# A nanobody against a GIY-YIG domain protein

The starting design was a nanobody (VHH) that sat against a GIY-YIG domain-containing protein from unclassified Candidatus Aminicenantes, mainly through its CDR3 loop. All structures and outcomes here were computed, so real binding may differ.

Target: MMGFTRWGYYFYGPFSDLDELSDTPGVYVLLCEIGKNILDVGESENVRARVKNHERSDCWRENCFGAIIYSVTYILDEEERRELEKRIRESERVACGER

Starting design: EVQLLESGGGLVQAGDSLRLSCAASGRTVSKLVVGWFRQAPGKEREFVAAIIWSGGITYYADSVKGRFTISRDNAKNTVYLQMNSLKPEDTAIYYCAAGYVIDPYGTSPPEAWRYWGQGTQVTVSS

In silico complex, binder last:
């Protein structure tokens, strides 16, 4: 299983198939495989369900020509998840979602 | 910051039991996943067991299922590893580890664990 450490946490992935994400609390980071730009970041009590049914999926497709790849760190604590999401949005250019 | 201190290691005979302790100190431990890794001579560090502190959900490596039990004592901020039916193959340095990342894939990469103890030796003679 491939993974990487970034933003102070170990992330699983990146995966090319969203069904490899788990129905587990966590923080997801979506990238466009071409160019490696970050499309979105969020936290959820159930990452796979959230990504699968996400309202911003049209924005992801508009900002990525080619494959979307998925990375995730699973964190039970909601406060830790929200802090990590905020850290990533503040430190990175994120194409979709709140500025 | 979290500090972890293992205790309870020693020399025992095959078939014996031992209980390891991992005392956690520092920041609030209720957000942690706490676990045990072990490293035998000439081998890579391998996952043994873990417990999610807040819910008490436990995970075990296949090699120890049915023989080892992980538990916690909230009052003492301590995690225990009860090791029964010990075998010479269980001989290793046992490390307590802690972090915030849970592992639904069962791969237990050591890189996912933020805090580590110094280790306690367990030796099982035949």
């Amino acid at each position: 299983m491939m993974g990487f450490t970034r933003w102070g946490y170990y992330f699983y992935g990146p995966f090319s198939d969203l069904d490899e994400l788990s129905d587990t609390p966590g923080v997801y980071v979506l990238l466009c495989e071409i160019g490696k730009n970050i499309l979105d970041v969020g936290e959820s009590e159930n990452v796979r369900a959230r990504v699968k049914n996400h309202e911003r999926s049209d924005c992801w497709r508009e900002n990525c020509f080619g494959a979307i790849i998925y990375s995730v760190t699973y964190i039970l604590d909601e406060e830790e998840r929200r802090e990590l999401e905020k850290r990533i949005r503040e430190s990175e250019r994120v194409a979709c979602g709140e500025r | 910051e979290v500090q972890l201190l293992e205790s309870g290691g020693g020399l025992v005979q095959a078939g014996d039991s031992l209980r390891l302790s991992c005392a956690a100190s520092g920041r609030t431990v209720s957000k942690l996943v706490v676990g045990w890794f072990r490293q035998a001579p000439g081998k890579e560090r391998e996952f043994v067991a873990a417990i999610i502190w807040s819910g008490g959900i436990t995970y075990y490596a296949d090699s120890v299922k049915g023989r080892f039990t992980i538990s916690r004592d909230n009052a003492k901020n301590t995690v225990y590893l009860q090791m029964n039916s010990l075998k010479p193959e269980d001989t290793a340095i046992y490390y307590c580890a802690a972090g915030y990342v849970i592992d639904p894939y069962g791969t237990s990469p050591p890189e996912a664990w933020r805090y580590w103890g110094q280790g306690t030796q367990v030796t099982v003679s035949s």

Numbering is sequential along each chain, without an antibody scheme. The binder's I102, P104 and Y105 gathered around target Y74, while its P109, E111 and A112 rested on target Y10. In CDR1, K31 formed salt bridges with target D77 and E79.

Each design was built on and compared with the best so far, called the reference. All changes were to the binder.

## CDR3 and the target's tyrosines

Y100P ranked better and became the reference. The tyrosine had rested on target E80, whereas proline lay against target Y9, and the binder's K31 lost its salt bridge to target E79. Proline restricts the backbone and may have helped shape CDR3.

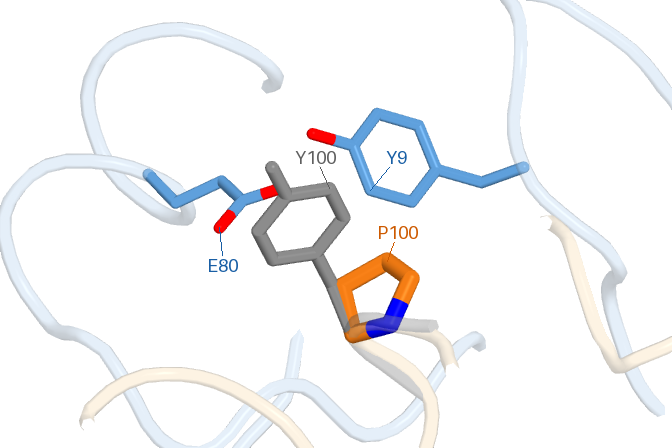
Y100P near target Y9 and E80, with the old side chain gray, the new one orange and target residues blue. These views use one predicted model apiece and draw its polar contacts as dashes; some don't hold up in repeat predictions, and the text doesn't count them.

With P109I, predicted affinity fell sharply. Isoleucine lay against target Y10 just as proline had, so the contacts did not explain the drop.

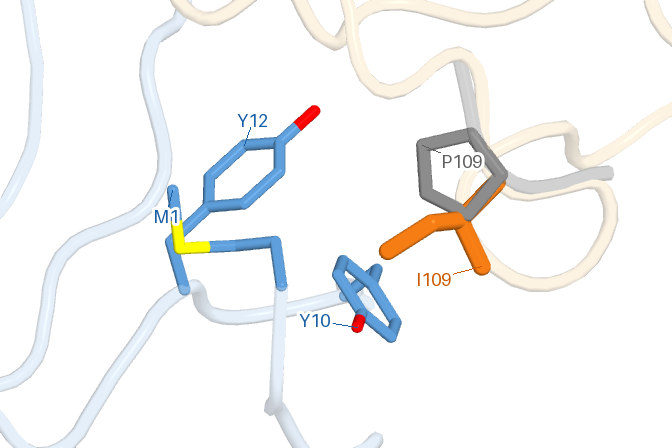
P109I near target M1, Y10 and Y12.

K31R + Y105N was a much poorer predicted binder. Arginine made a salt bridge with target D77. Y105 had nestled among target M1, Y12, F15 and Y74, hydrogen-bonding to Y74 and the E20 backbone, but asparagine kept only M1. The binder's D103 and T107 also lost packing. Removing the ring was the likelier cause, though neither change was tested alone.

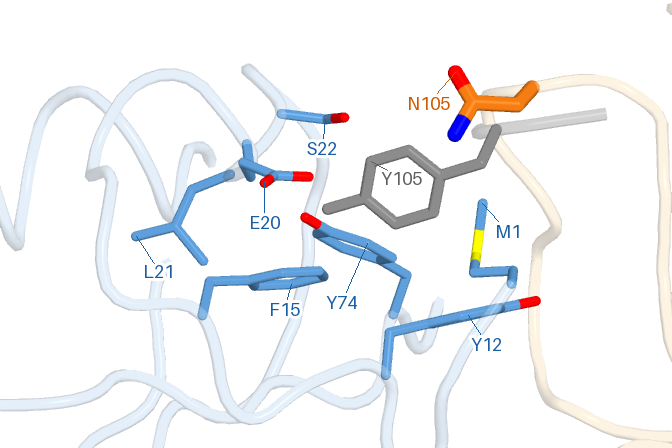
Y105N near target M1, Y12, F15, E20, L21, S22 and Y74.

P109V ranked about level with the reference, which stayed in place. Valine preserved the contact with target Y10, showing that proline was not essential there.

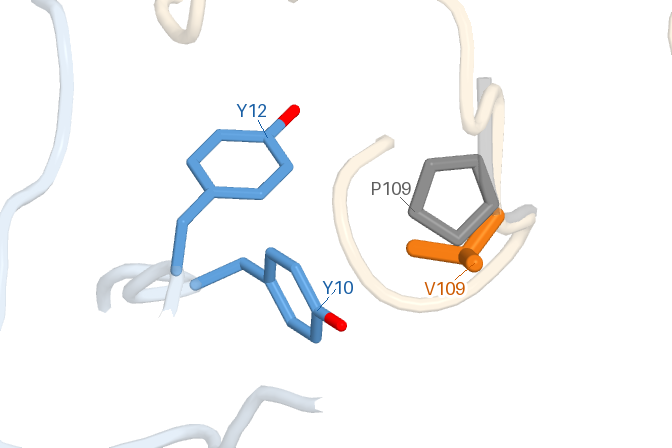
P109V near target Y10 and Y12.

V29I + D103P was computed to be favorable and became the reference. Neither residue at CDR1 position 29 held the target steadily. D103 had packed against and hydrogen-bonded to target Y12, which proline only grazed.

Elsewhere, the binder's I52 met target L76, P100 gained a backbone hydrogen bond with L76, and I102 reached target P25. Meanwhile P100 left target Y9, and E111 and A112 left target Y10. This suggested a resettled loop, but neither change could be credited alone.

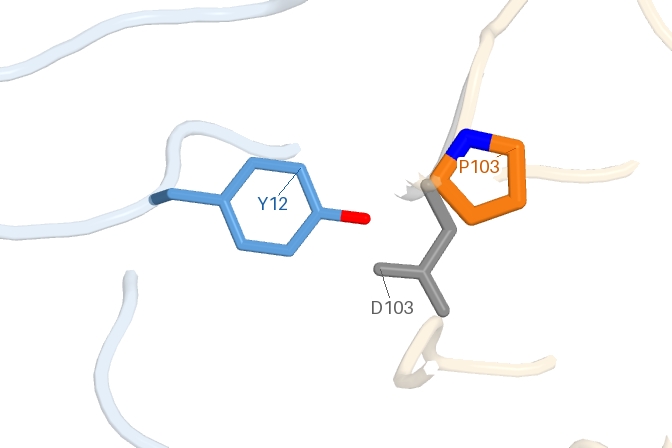
D103P near target Y12.

## Contacts around target L76 and Y10

I52F + P109N ranked far lower. I52, in CDR2, had touched target L76, and P109 had touched target Y10. The new design could not be placed reliably on the target, leaving it unclear whether the bulky ring, the polar amide or both were responsible.

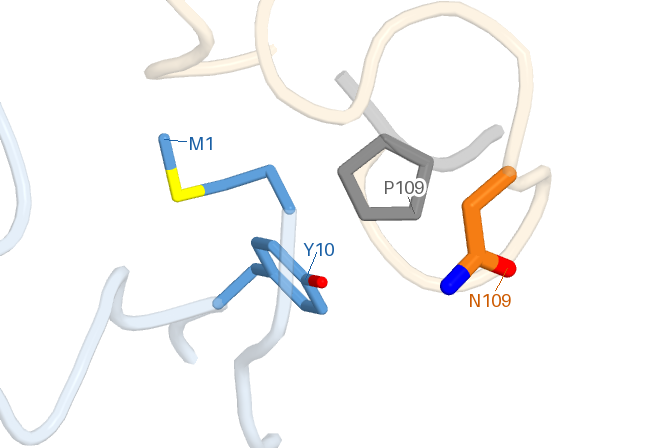
P109N near target M1 and Y10.

Predicted affinity fell steeply with P109K. Lysine still lay on target Y10, joined by the binder's E111 and A112. However, P104 lost target S22, and Y105 lost its packing on target F15 and its hydrogen bond to Y74. The change apparently disturbed a more valuable part of the loop.

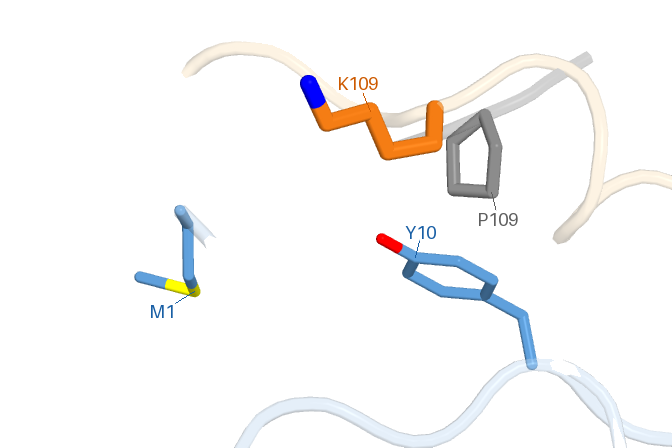
P109K near target M1 and Y10.

P109M left the ranking essentially unchanged and was not kept. Methionine covered target Y10 as proline had. With valine and methionine tolerated but isoleucine not, neither size nor hydrophobicity alone explained this position.

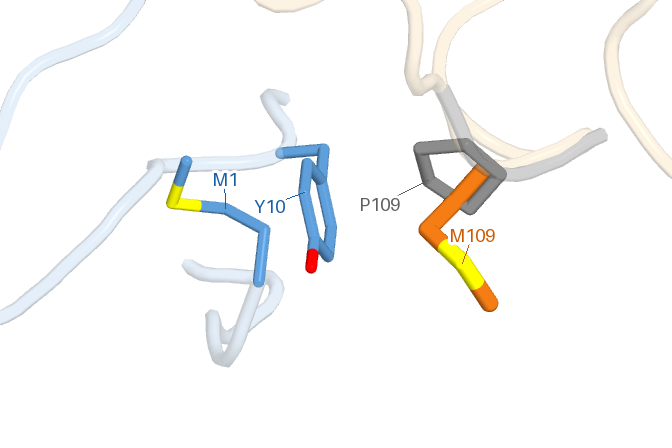
P109M near target M1 and Y10.

V101Q was a better predicted binder and became the reference. Valine had only skimmed target Y9, T73 and Y74. Glutamine packed against Y9 and Y10 and hydrogen-bonded to T73 and the Y10 backbone. Its longer side chain, tipped with an amide that can donate and accept hydrogen bonds, probably reached polar groups on these strands that valine could not use.

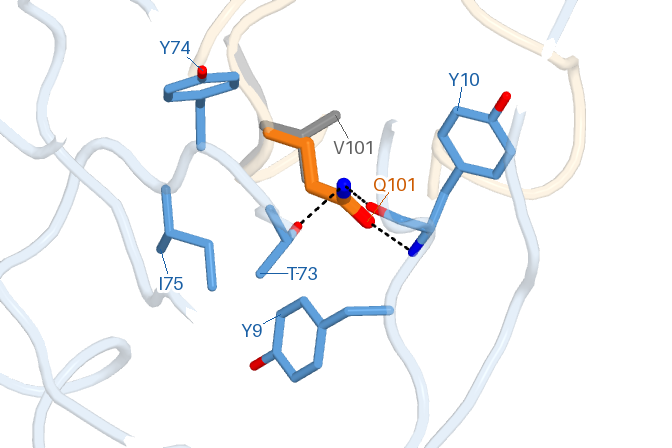
V101Q near target Y9, Y10, T73, Y74 and I75.

## The loop beside target Y12 and Y74

S108R was computed to be strongly unfavorable. Serine had brushed target Y12, while arginine found no stable partner. The binder's E111 and A112 gained target Y10, but Q101 lost its packing there, Y105 left target F15, and T107 lost its backbone hydrogen bond to target Y12. The large, charged side chain may have displaced the loop.

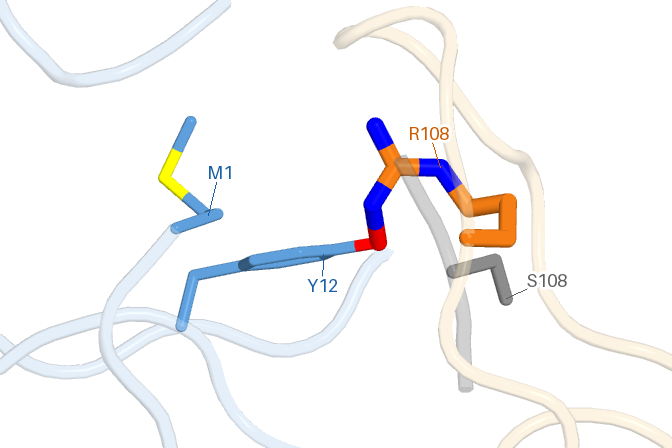
S108R near target M1 and Y12.

P104S ranked worse. Proline had fitted against target Y12, S22 and Y74. Serine retained the tyrosines and added a backbone hydrogen bond to Y12, but lost S22. That bond seemingly did not make up for the shape and rigidity of proline's ring.

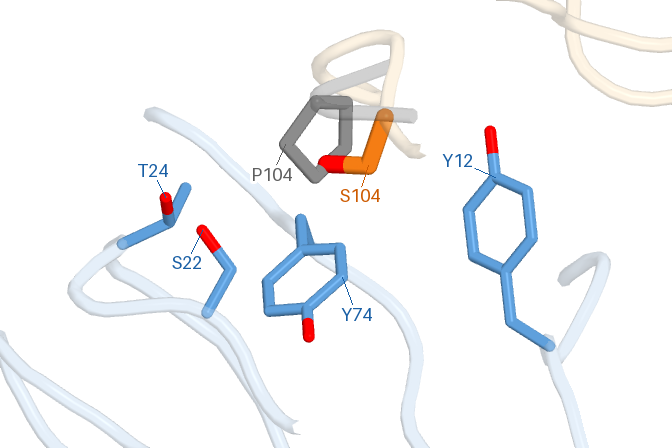
P104S near target Y12, S22, T24 and Y74.

For I102M + Y105M, predicted affinity fell. M102 kept isoleucine's packing on target T24, P25, Y74 and L76 and its backbone hydrogen bond with Y74, and added I75. M105 merely grazed target E20, giving up the tyrosine's aromatic packing and hydrogen bonds, and smaller shifts occurred elsewhere. Losing Y105 was again the likelier cause, though it was not isolated.

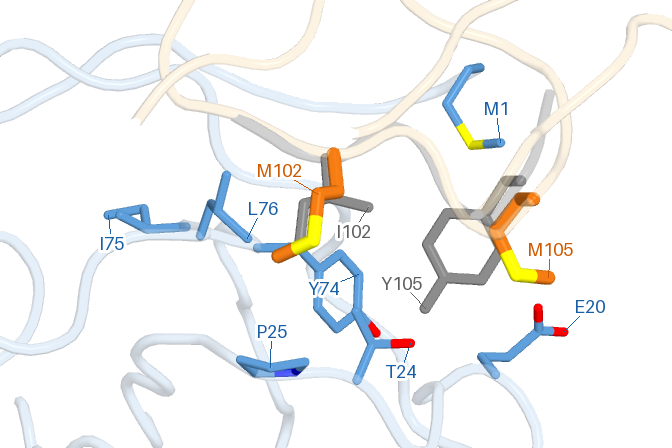
I102M + Y105M near target M1, E20, T24, P25, Y74, I75 and L76.

## CDR1 and the far end of CDR3

L32S ranked much like the reference and was not adopted. Both leucine and serine made only glancing contact with target L76, so there was probably little packing to lose.

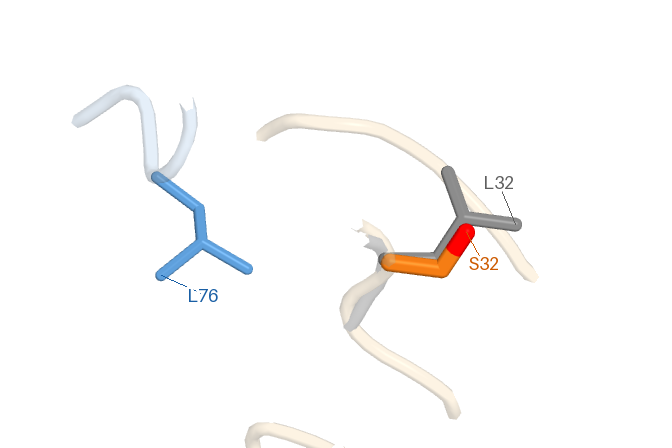
L32S near target L76.

E111I ranked far worse. Glutamate had hardly touched target T5, and isoleucine only brushed target Y10 and Y12, but the pose shifted. The binder's P110 gained target Y10 and Y12, and K31 met target D77. In exchange, I52 lost target L76, P100 lost its backbone bond to L76, and I102 left target P25. A hydrophobic side chain here may have favored a poorer fit.

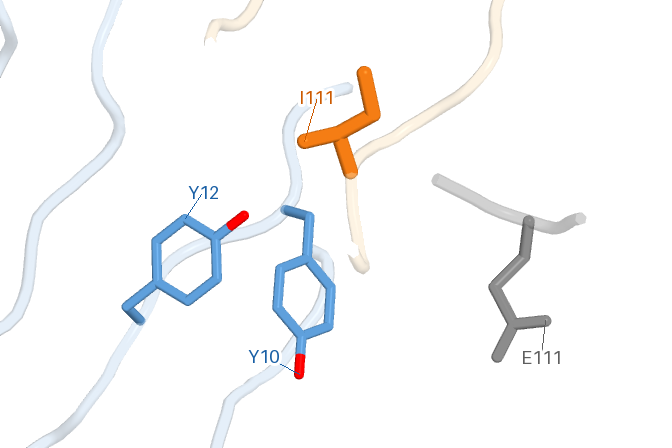
E111I near target Y10 and Y12, with the old binder laid onto the new pose.

E111Q made no appreciable difference to predicted affinity and was not kept. Glutamine lacked even glutamate's faint contact with target T5. The negative charge thus appeared dispensable when the side chain stayed polar and similar in shape.

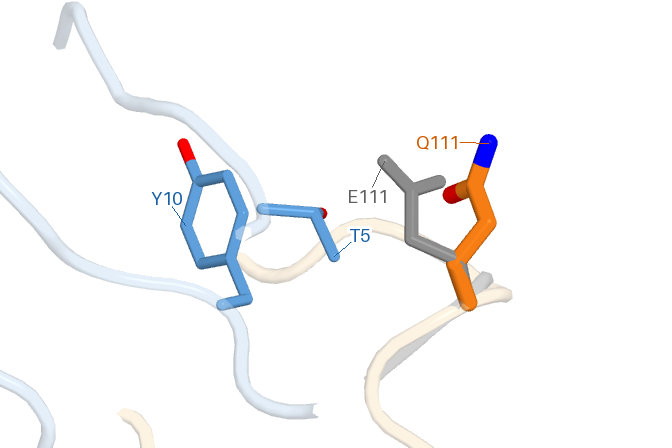
E111Q near target T5 and Y10.

V33I + R114S ranked about the same, so the reference stood. Isoleucine packed against target L76, which valine had barely reached, and the binder's K31 formed a salt bridge with target D77. Serine gave up arginine's hydrogen bond to target Y9 and salt bridge with E80, while I102 lost target P25. Gains and losses may have cancelled.

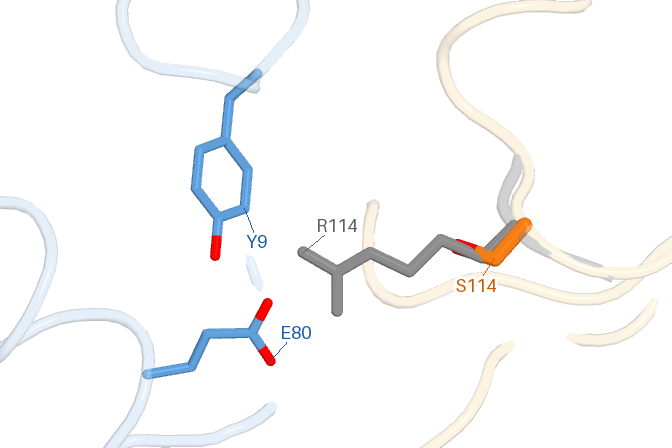
R114S near target Y9 and E80.

## The overall interface

The best design carried V29I + Y100P + V101Q + D103P. It ranked far higher than the start, with a confidently predicted interface.

Final design: EVQLLESGGGLVQAGDSLRLSCAASGRTISKLVVGWFRQAPGKEREFVAAIIWSGGITYYADSVKGRFTISRDNAKNTVYLQMNSLKPEDTAIYYCAAGPQIPPYGTSPPEAWRYWGQGTQVTVSS

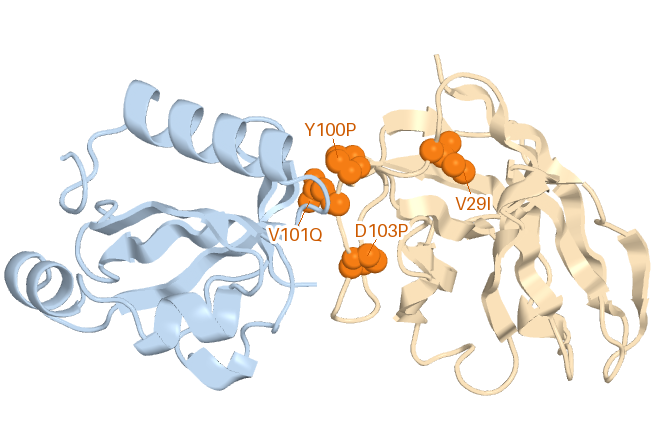
The final complex, with the target pale blue, the binder pale orange and side chains that differ from the start as orange spheres.

The predictions favored a CDR3 fitted closely to the target's tyrosines Y9, Y10, Y12 and Y74. They preferred proline at binder position 100, whose backbone bonded to target L76, and glutamine at 101, bonding to target Y10 and T73. Hydrophobic I102, rigid P104 and aromatic, hydrogen-bonding Y105 surrounded target Y74. I29 and P103 were supported only as a pair.

Around this core, the binder's I52 covered target L76, T107 bonded to target Y12, and R114 paired with target E80, though none was tested alone. Position 109 accepted proline, valine or methionine against target Y10, and 111 accepted polar glutamate or glutamine.

The predictions disfavored serine at 104, arginine at 108, isoleucine or lysine at 109, isoleucine at 111, I52F + P109N, and both designs lacking Y105. Extra contacts at target Y10 did not appear to repay a loosened hold around target F15, Y74 or L76.